A nanobody against the DUF3859 domain-containing protein from Xanthomonadales faced a mixed chemical problem. The site combined strands, loops and a short helical stretch, with hydrophobic side chains close to charged ones. A binder had to cover the nonpolar surface without stranding the polar groups beside it.

Target sequence: MSSIPLAAIKWHDLPASDIRIAETGISLVIAPYNEASCSYEPRVLRITNAQTISFNMTGTVSAKDLSSMEISTFTYSTAPSGRITGTIGLLPGQAGFWELSFSDAQWELTDA

Starting nanobody: EVQLVESGGGLVQAGGSLRLSCVASGIDVSIILMAWYRQPPGNERDWVATIWRSKEYYADSVKGRFTVSRDNAKNTLYLQMNSLEPEDTATYYCWDLLDTIWGQGTLVTVSS

Predicted structure:
């Protein structure tokens, strides 16, 4: 199946899990809620072949807080090629903040 | 399947040093964001250190005394703990990102 459009997702406050951050790419599972079906619909976001990937963190995050990770923001711009440059802000708990940045990357959003 | 096995814990006098090891399989520690957490007796798991490429992040309580590192050839993450204090007594866990399944860890006991 083809990738789901990024614009189809409301990213703010979206539950996030299974986050992997590597030089080769970023992947994470999001769980948008579908009100019509009263169910969560897990999706896998993959960012690959980026020119750069960076990670920053501030504050501390207890192990308990990691189970309640949410996307704060996802901002991006799309090149004519379809590649994206952007930043994902993550709230790993009450006092912490993680920032994932990438440039000129391929992306895919598929069913989990 | 990802497996993380911690070792190197033991009983040490205050002011002493220990090096903990985390041997990984199913992931490549050289390219993944990795972390150490610890759980003091009767308390929640607290964040200790995070390593991403050449960046190292430390909790204030261990900064200057602990060093996180890795040996890519052995797919192993390390935590060098110097100037140990009784308050460092805890079970130490390595972690590859938001996986809520924790292994057995390795116990460090610091006596006064």
């Amino acid at each position: 199946m083809s990738s789901i459009p990024l614009a189809a997702i409301k990213w703010h406050d979206l539950p996030a899990s299974d986050i992997r951050i590597a030089e080769t790419g970023i992947s994470l599972v999001i769980a948008p809620y579908n009100e019509a079906s009263c169910s969560y619909e897990p999706r896998v976001l993959r960012i690959t072949n980026a020119q750069t990937i960076s990670f920053n963190m501030t504050g501390t995050v207890s192990a308990k807080d990691l189970s309640s990770m949410e996307i704060s923001t996802f901002t991006y711009s799309t090149a004519p090629s379809g590649r994206i440059t952007g930043t994902i802000g993550l709230l790993p708990g009450q006092a912490g903040f993680w920032e994932l940045s990438f440039s000129d990357a391929q992306w895919e959003l598929t069913d989990a | 399947e990802v497996q993380l096995v911690e070792s190197g814990g033991g009983l040490v006098q205050a002011g002493g040093s220990l090096r903990l090891s985390c041997v990984a399989s199913g992931i490549d520690v050289s390219i993944i964001l990795m972390a150490w957490y610890r759980q003091p007796p009767g308390n929640e798991r607290d964040w200790v250190a995070t390593i991403w490429r050449s960046k190292e992040y430390y909790a204030d309580s261990v900064k200057g005394r602990f060093t996180v590192s890795r040996d890519n050839a052995k797919n192993t993450l390390y935590l060098q703990m110097n100037s140990l204090e009784p308050e460092d007594t805890a079970t130490y866990y390595c972690w590859d990102l938001l996986d809520t399944i924790w292994g057995q860890g390795t116990l460090v006991t610091v006596s006064s």

Residues are numbered sequentially along each chain, without an antibody numbering scheme. All complexes were computer models, so every outcome is a prediction rather than a measurement.

Initially, the binder's CDR1 formed backbone hydrogen bonds with target Ile21 and Glu23. CDR2 covered the strand from target Ile53 to Met57, CDR3 reached target Leu66 and Trp98, and the framework met target Ala63 and Lys64. Each round mutated the best design so far.

## Round 1: positions 33, 57 and 100

With Leu33 to Ile, Tyr57 to Trp and Thr100 to Ile, predicted engagement with the target intensified. In CDR2, Trp57 lay across target Phe55, Asn56 and Met57. It kept the hydrogen bond to Asn56 and exchanged one to the Phe55 backbone for one to the Met57 backbone. In CDR1, Ile33 still touched target Ile21 and Phe55 but lost the backbone bond to Ile21, while Ile100 in CDR3 made no stable contact. The broader indole ring was a plausible contributor, although this round could not assign credit. All three mutations were carried forward.

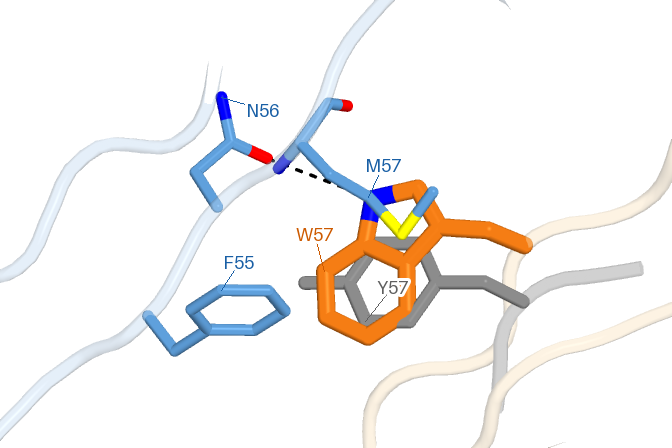
Tyr57 to Trp beside target Phe55, Asn56 and Met57, with the old side chain gray, the new one orange and target residues blue. These views use one predicted model apiece and draw its polar contacts as dashes; the discussion ignores those that don't recur across predictions.

## Round 2: position 97

After Leu97 to Phe, the binder was predicted to bind more tightly. Leucine at this CDR3 position had touched target Trp98. Phenylalanine kept that contact, reached target Ile21 and formed a backbone hydrogen bond with it. Binder Leu98 and Ile100 also made new contacts with target Arg20, suggesting that the larger ring helped seat the whole loop. Phe97 was retained.

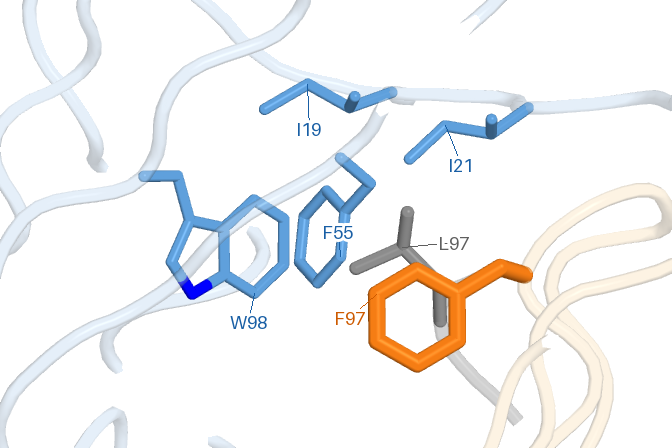
Leu97 to Phe near target Ile21, Phe55 and Trp98.

## Round 3: positions 31, 33 and 57

Combining Ile31 to Val, Ile33 to Arg and Trp57 to Tyr made the predicted interaction suffer badly. The variant could not be placed reliably on the target. Arginine introduced a charge where Ile33 had met the hydrophobic target residues Ile21 and Phe55, a likely liability, but the mutations were not separated. The variant was discarded.

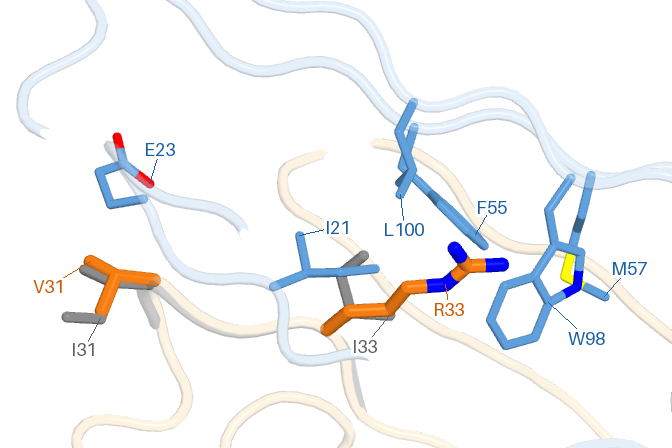
Ile33 to Arg and Ile31 to Val, overlaid on the earlier pose near target Ile21, Glu23 and Phe55.

## Round 4: position 52

Here Trp52 to Phe raised predicted binding. Tryptophan in this CDR2 position had rested against target Ile53, Ser54 and Phe55. The smaller ring kept Phe55 and touched target Glu23 instead of the other two, and binder Arg53 also settled against Glu23. Phenylalanine may have let the loop approach that side more closely. It was kept.

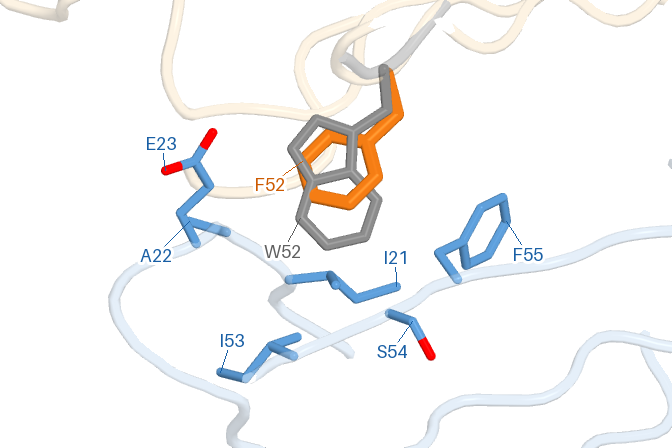
Trp52 to Phe among target Glu23, Ile53, Ser54 and Phe55.

## Round 5: position 52

With Phe52 to Asn, predicted binding deteriorated sharply relative to the best design so far. No dependable binding arrangement emerged. A small polar amide presumably could not replace the ring's broad contact with target Phe55 and Glu23, and Phe52 stayed.

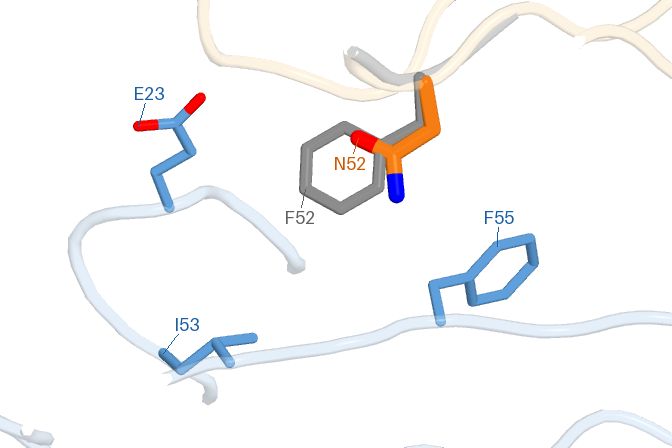
Phe52 to Asn, overlaid on the earlier pose near target Glu23, Ile53 and Phe55.

## Round 6: position 100

The Ile100 to Asp variant's predicted engagement faded drastically. Its position on the target became uncertain. Isoleucine had by now been lying against target Asp18 and Arg20. Aspartate might have paired with the arginine, but it removed nonpolar surface and brought negative charge near Asp18, which may have cost more. Ile100 remained.

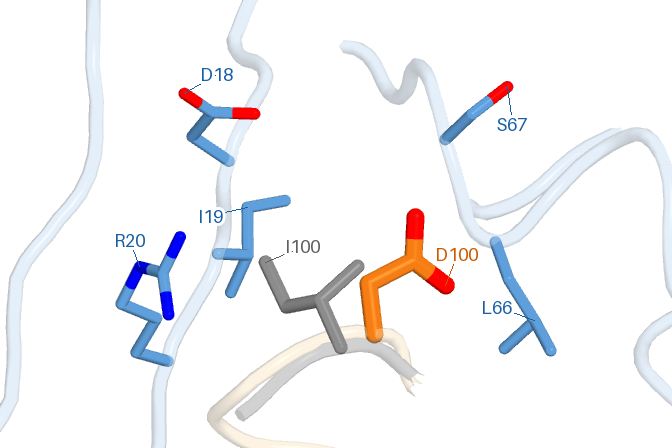
Ile100 to Asp, overlaid on the earlier pose near target Asp18 and Arg20.

## Round 7: position 98

After Leu98 to Tyr, the binder was expected to bind far more loosely. The leucine had touched target Ala22 while its backbone hydrogen-bonded to target Arg20. The variant had no trustworthy pose, perhaps because a rigid phenol fitted poorly in the leucine's place. It was rejected.

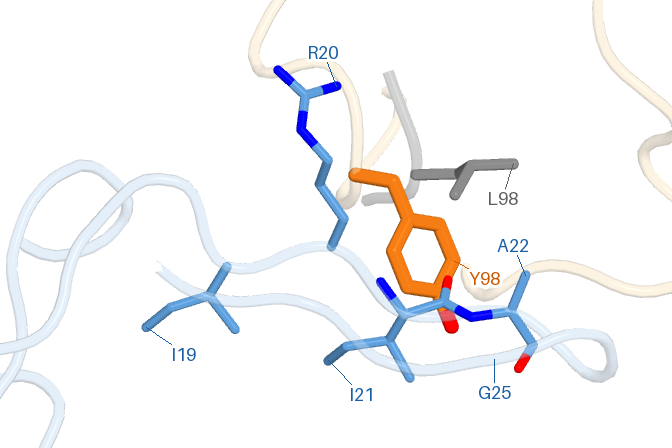
Leu98 to Tyr, overlaid on the earlier pose near target Arg20 and Ala22.

## Round 8: positions 31, 98 and 100

With Ile31 to Val, Leu98 to Tyr and Ile100 to Asn, the modelled interaction suffered severely. The mutations altered residues facing target Glu23, Ala22, Arg20 and Asp18, and the complex was poorly defined. Because Tyr98 alone had already caused a large predicted loss, little could be learned about the other two. None was kept.

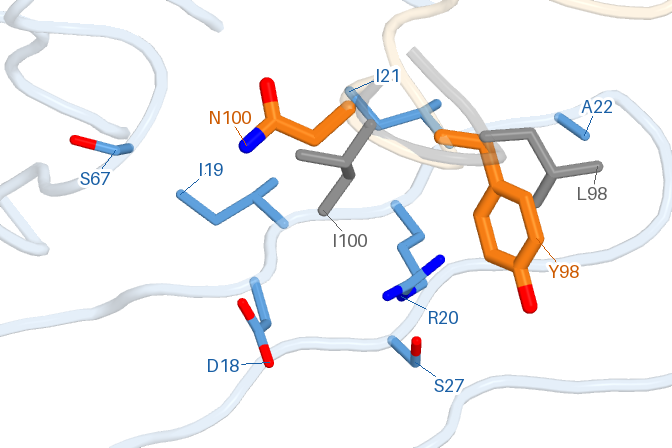
Leu98 to Tyr and Ile100 to Asn, overlaid on the earlier pose near target Asp18, Arg20 and Ala22.

## Round 9: position 98

Here Leu98 to Arg greatly lowered predicted binding. The model again found no convincing placement. Arginine replaced the compact hydrophobic contact to target Ala22 with a long, charged side chain that target Arg20 may have repelled. Leu98 was retained.

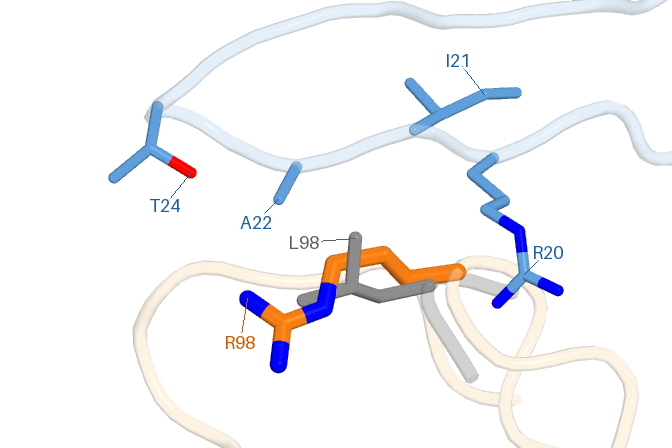
Leu98 to Arg, overlaid on the earlier pose near target Arg20 and Ala22.

## Round 10: positions 57, 95 and 97

With Trp57 to Tyr, Trp95 to Val and Phe97 to Asp, predicted binding fell far below that of the best design so far. No reliable complex formed in the model. The CDR3 rings at 95 and 97 had both covered target Leu66, and Phe97 also met target Trp98. Replacing them with a small side chain and a charged one probably uncovered this patch, although Tyr57 could also have been responsible. The variant was dropped.

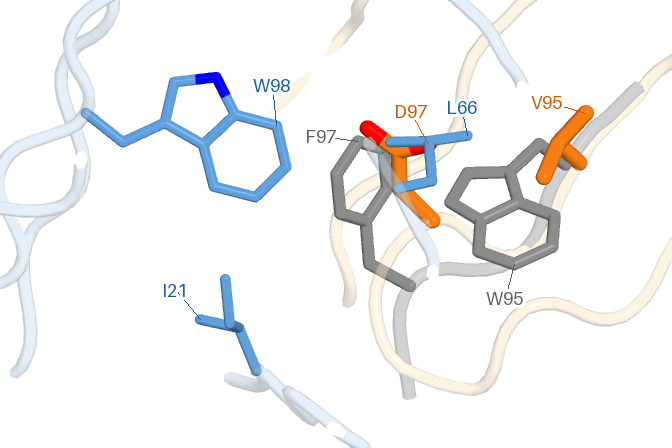
Phe97 to Asp and Trp95 to Val, overlaid on the earlier pose near target Ile21, Leu66 and Trp98.

## Round 11: position 57

The Trp57 to Tyr variant's computed engagement weakened greatly. Tyrosine still hydrogen-bonded to target Asn56, added a bond to the target Phe55 backbone and touched target Met57, but no longer lay against Phe55 and Asn56. Broad coverage of this strand apparently mattered more than the added hydrogen bond. This mutation alone could therefore have accounted for the losses in rounds 3 and 10. Trp57 stayed.

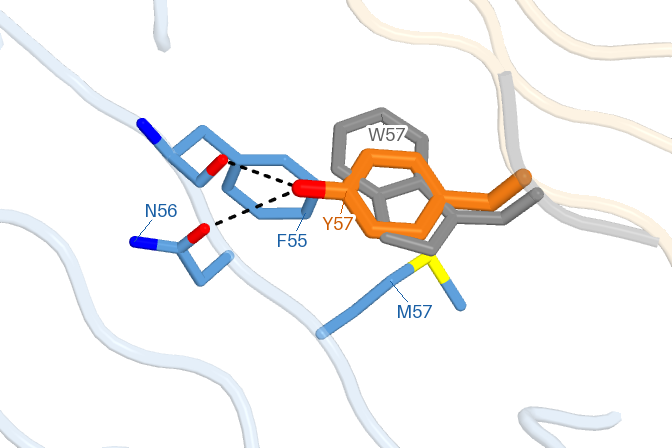
Trp57 to Tyr beside target Phe55, Asn56 and Met57.

## Round 12: position 33

After Ile33 to Leu, the binder was predicted to hold the target more tightly. Both isomers touched target Ile21 and Phe55, but leucine restored the backbone hydrogen bond to Ile21. Binder Phe52 also gained contact with target Ala22, Ile53 and Ser54. Moving the side-chain branch away from the backbone may have allowed a closer approach. The reversion was kept, suggesting that round 1 had improved despite Ile33.

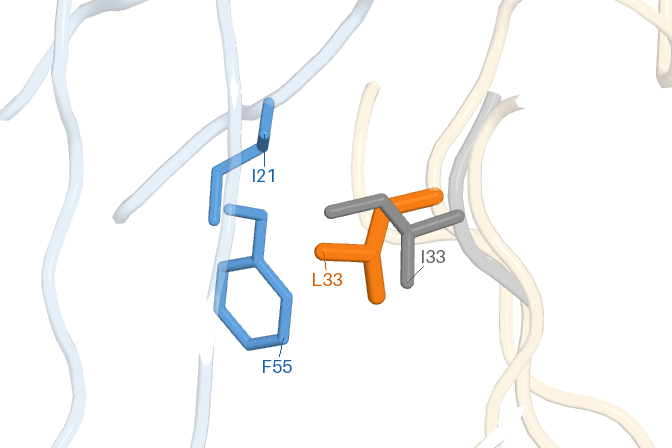
Ile33 to Leu beside target Ile21 and Phe55.

## Round 13: positions 29, 52 and 95

With Val29 to Ile, Phe52 to Trp and Trp95 to Phe, the predicted interaction benefited. Trp52 reached target Ile21, gave up Ser54 and kept Ala22, Glu23, Ile53 and Phe55. Phe95 preserved the contact with target Leu66, and position 29 in CDR1 still made no lasting contact. Tryptophan at 52 had been less favorable in round 4, so either its value depended on its neighbors or the other mutations outweighed it. All three were carried forward.

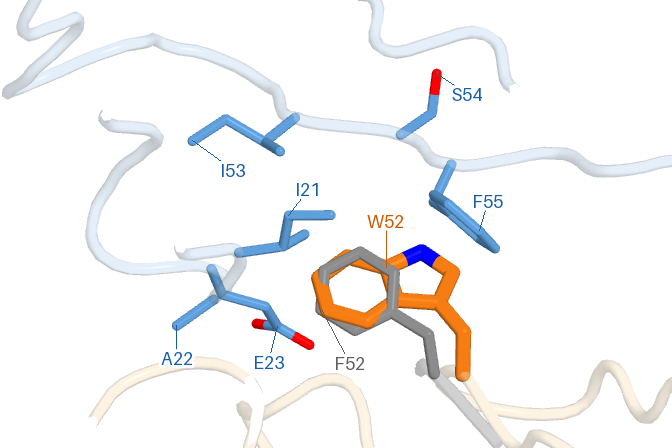
Phe52 to Trp among target Ile21, Ala22, Glu23, Ile53 and Phe55.

## Round 14: positions 55, 97 and 100

Here Lys55 to Ile, Phe97 to Leu and Ile100 to Thr lowered predicted binding steeply. The binder's placement was unresolved. Isoleucine could not supply the lysine's hydrogen bond from CDR2 to target Asn56, Leu97 undid the mutation favored in round 2, and threonine offered less nonpolar surface to target Asp18 and Arg20. Any of these could have contributed, and none was adopted.

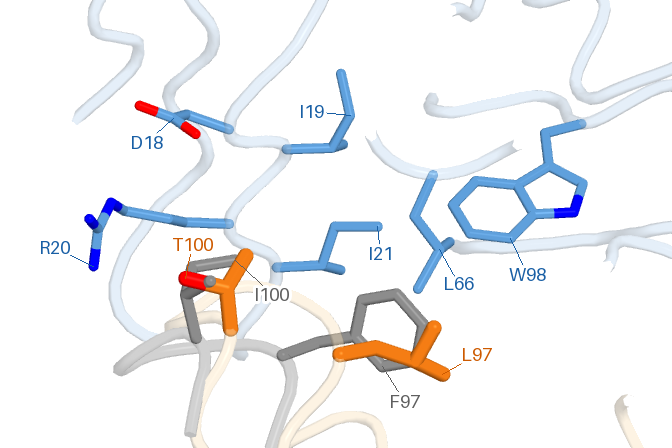
Phe97 to Leu and Ile100 to Thr, overlaid on the earlier pose near target Asp18, Arg20, Leu66 and Trp98.

## Round 15: positions 30, 33 and 57

With Ser30 to Thr, Leu33 to Phe and Trp57 to Tyr, predicted binding deteriorated greatly against the best design so far. The resulting pose was unreliable. Ser30 had only grazed target Glu23, whereas Phe33 may have crowded target Ile21 and Phe55. Tyr57, already unfavorable alone, prevented a firm verdict on either. The variant was set aside.

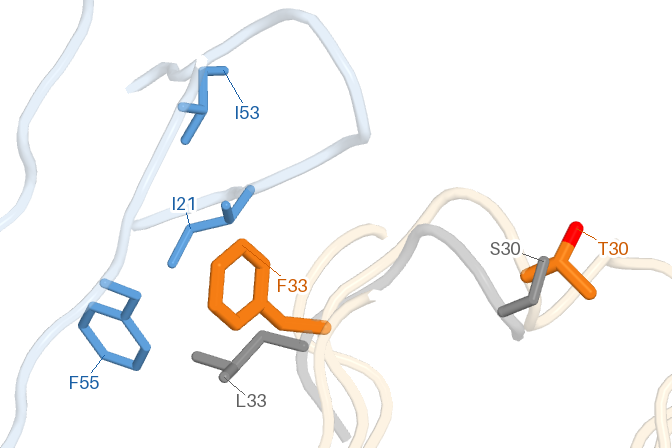
Leu33 to Phe and Ser30 to Thr, with target Ile21, Ile53 and Phe55.

## Round 16: positions 32, 52 and 97

For the variant carrying Ile32 to Val, Trp52 to Tyr and Phe97 to Leu, modelled engagement faded severely. No well-defined complex was obtained. Ile32 had made only slight contact with target Ile21 and Ala22. Tyr52 may have put a hydroxyl into largely nonpolar surroundings, and Leu97 again removed the ring beside target Trp98. The cause could not be isolated, and the mutations were discarded.

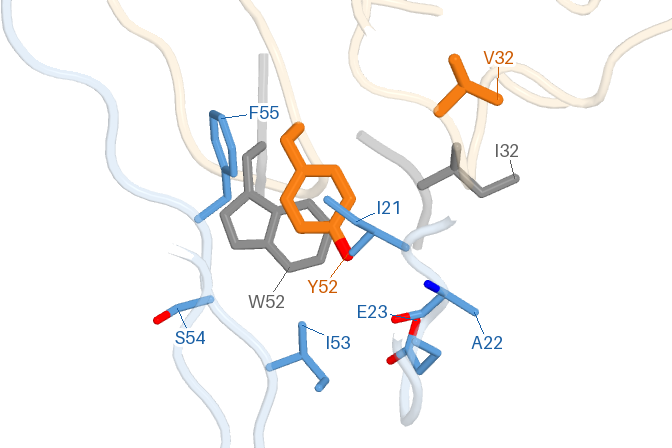
Trp52 to Tyr and Ile32 to Val, with target Ile21, Ala22, Glu23 and Phe55.

## Round 17: positions 32, 33 and 100

After Ile32 to Leu, Leu33 to Tyr and Ile100 to Leu, much looser binding was predicted. The binder had no credible position on the target. Two mutations merely exchanged isomers, making the bulky Tyr33 beside target Ile21 and Phe55 the obvious suspect, though round 12 had shown that isomers could differ. None was retained.

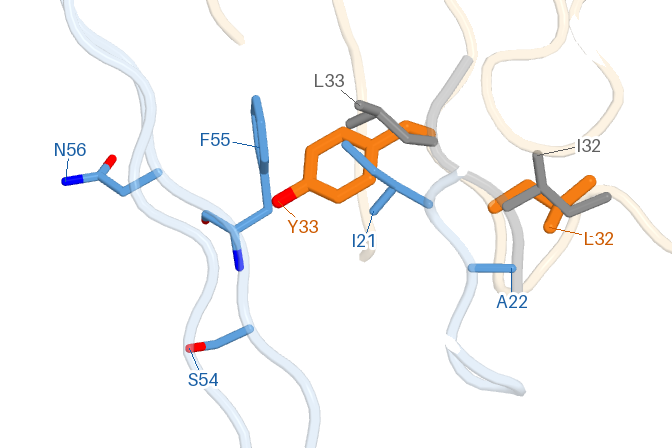
Leu33 to Tyr and Ile32 to Leu, overlaid on the earlier pose near target Ile21, Ala22 and Phe55.

## Round 18: position 98

With Leu98 to Val, the predicted interaction suffered heavily. Valine preserved both the backbone hydrogen bond to target Arg20 and the contact with target Ala22, so the contacts did not explain the loss. Together with the tyrosine and arginine results, it suggested a need for leucine's particular shape. Leu98 stayed.

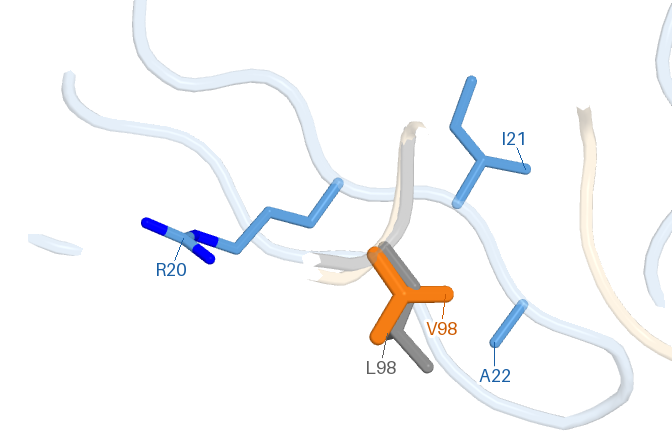
Leu98 to Val beside target Arg20, Ile21 and Ala22.

## What the predictions favored

The best design came from round 13. It had a confidently modelled interface and was predicted to bind far better than the start, from which it differed by Val29 to Ile, Tyr57 to Trp, Trp95 to Phe, Leu97 to Phe and Thr100 to Ile.

Final nanobody: EVQLVESGGGLVQAGGSLRLSCVASGIDISIILMAWYRQPPGNERDWVATIWRSKEWYADSVKGRFTVSRDNAKNTLYLQMNSLEPEDTATYYCFDFLDIIWGQGTLVTVSS

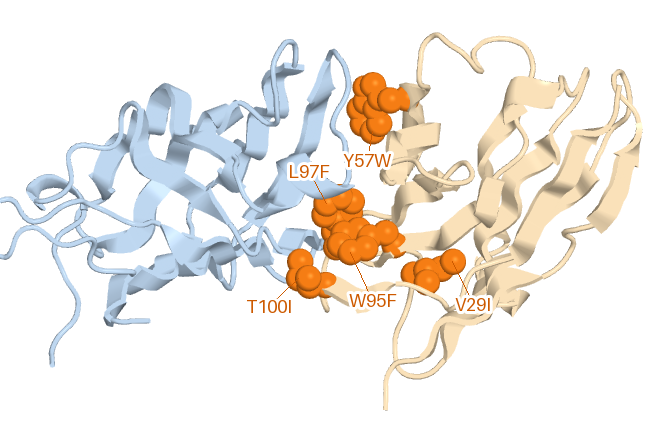
The whole final complex, with the target pale blue, the binder pale orange and side chains that differ from the start as orange spheres.

The predictions favored closely fitted hydrophobic side chains alongside backbone hydrogen bonds. Around target Ile21 and Phe55, that meant leucine at binder position 33 and phenylalanine or tryptophan at 52. The target strand from Phe55 to Met57 favored tryptophan at binder position 57. Target Leu66 and Trp98 suited phenylalanine at 97, with another aromatic residue at 95. The stretch from target Asp18 to Ala22 favored leucine at 98 and isoleucine at 100.

Other contacts persisted without being tested individually. These included salt bridges from binder Glu44 to target Lys64 and binder Arg53 to target Glu23, the hydrogen bond from binder Lys55 to target Asn56, and framework contacts with target Met57 and Ala63.

The clearest substitutions to avoid, according to the predictions, were asparagine at binder position 52, tyrosine at 57, aspartate at 100, and tyrosine, arginine or valine at 98. Isoleucine at 33 carried a smaller penalty, while charged or aromatic residues there were disfavored only in combination with other mutations.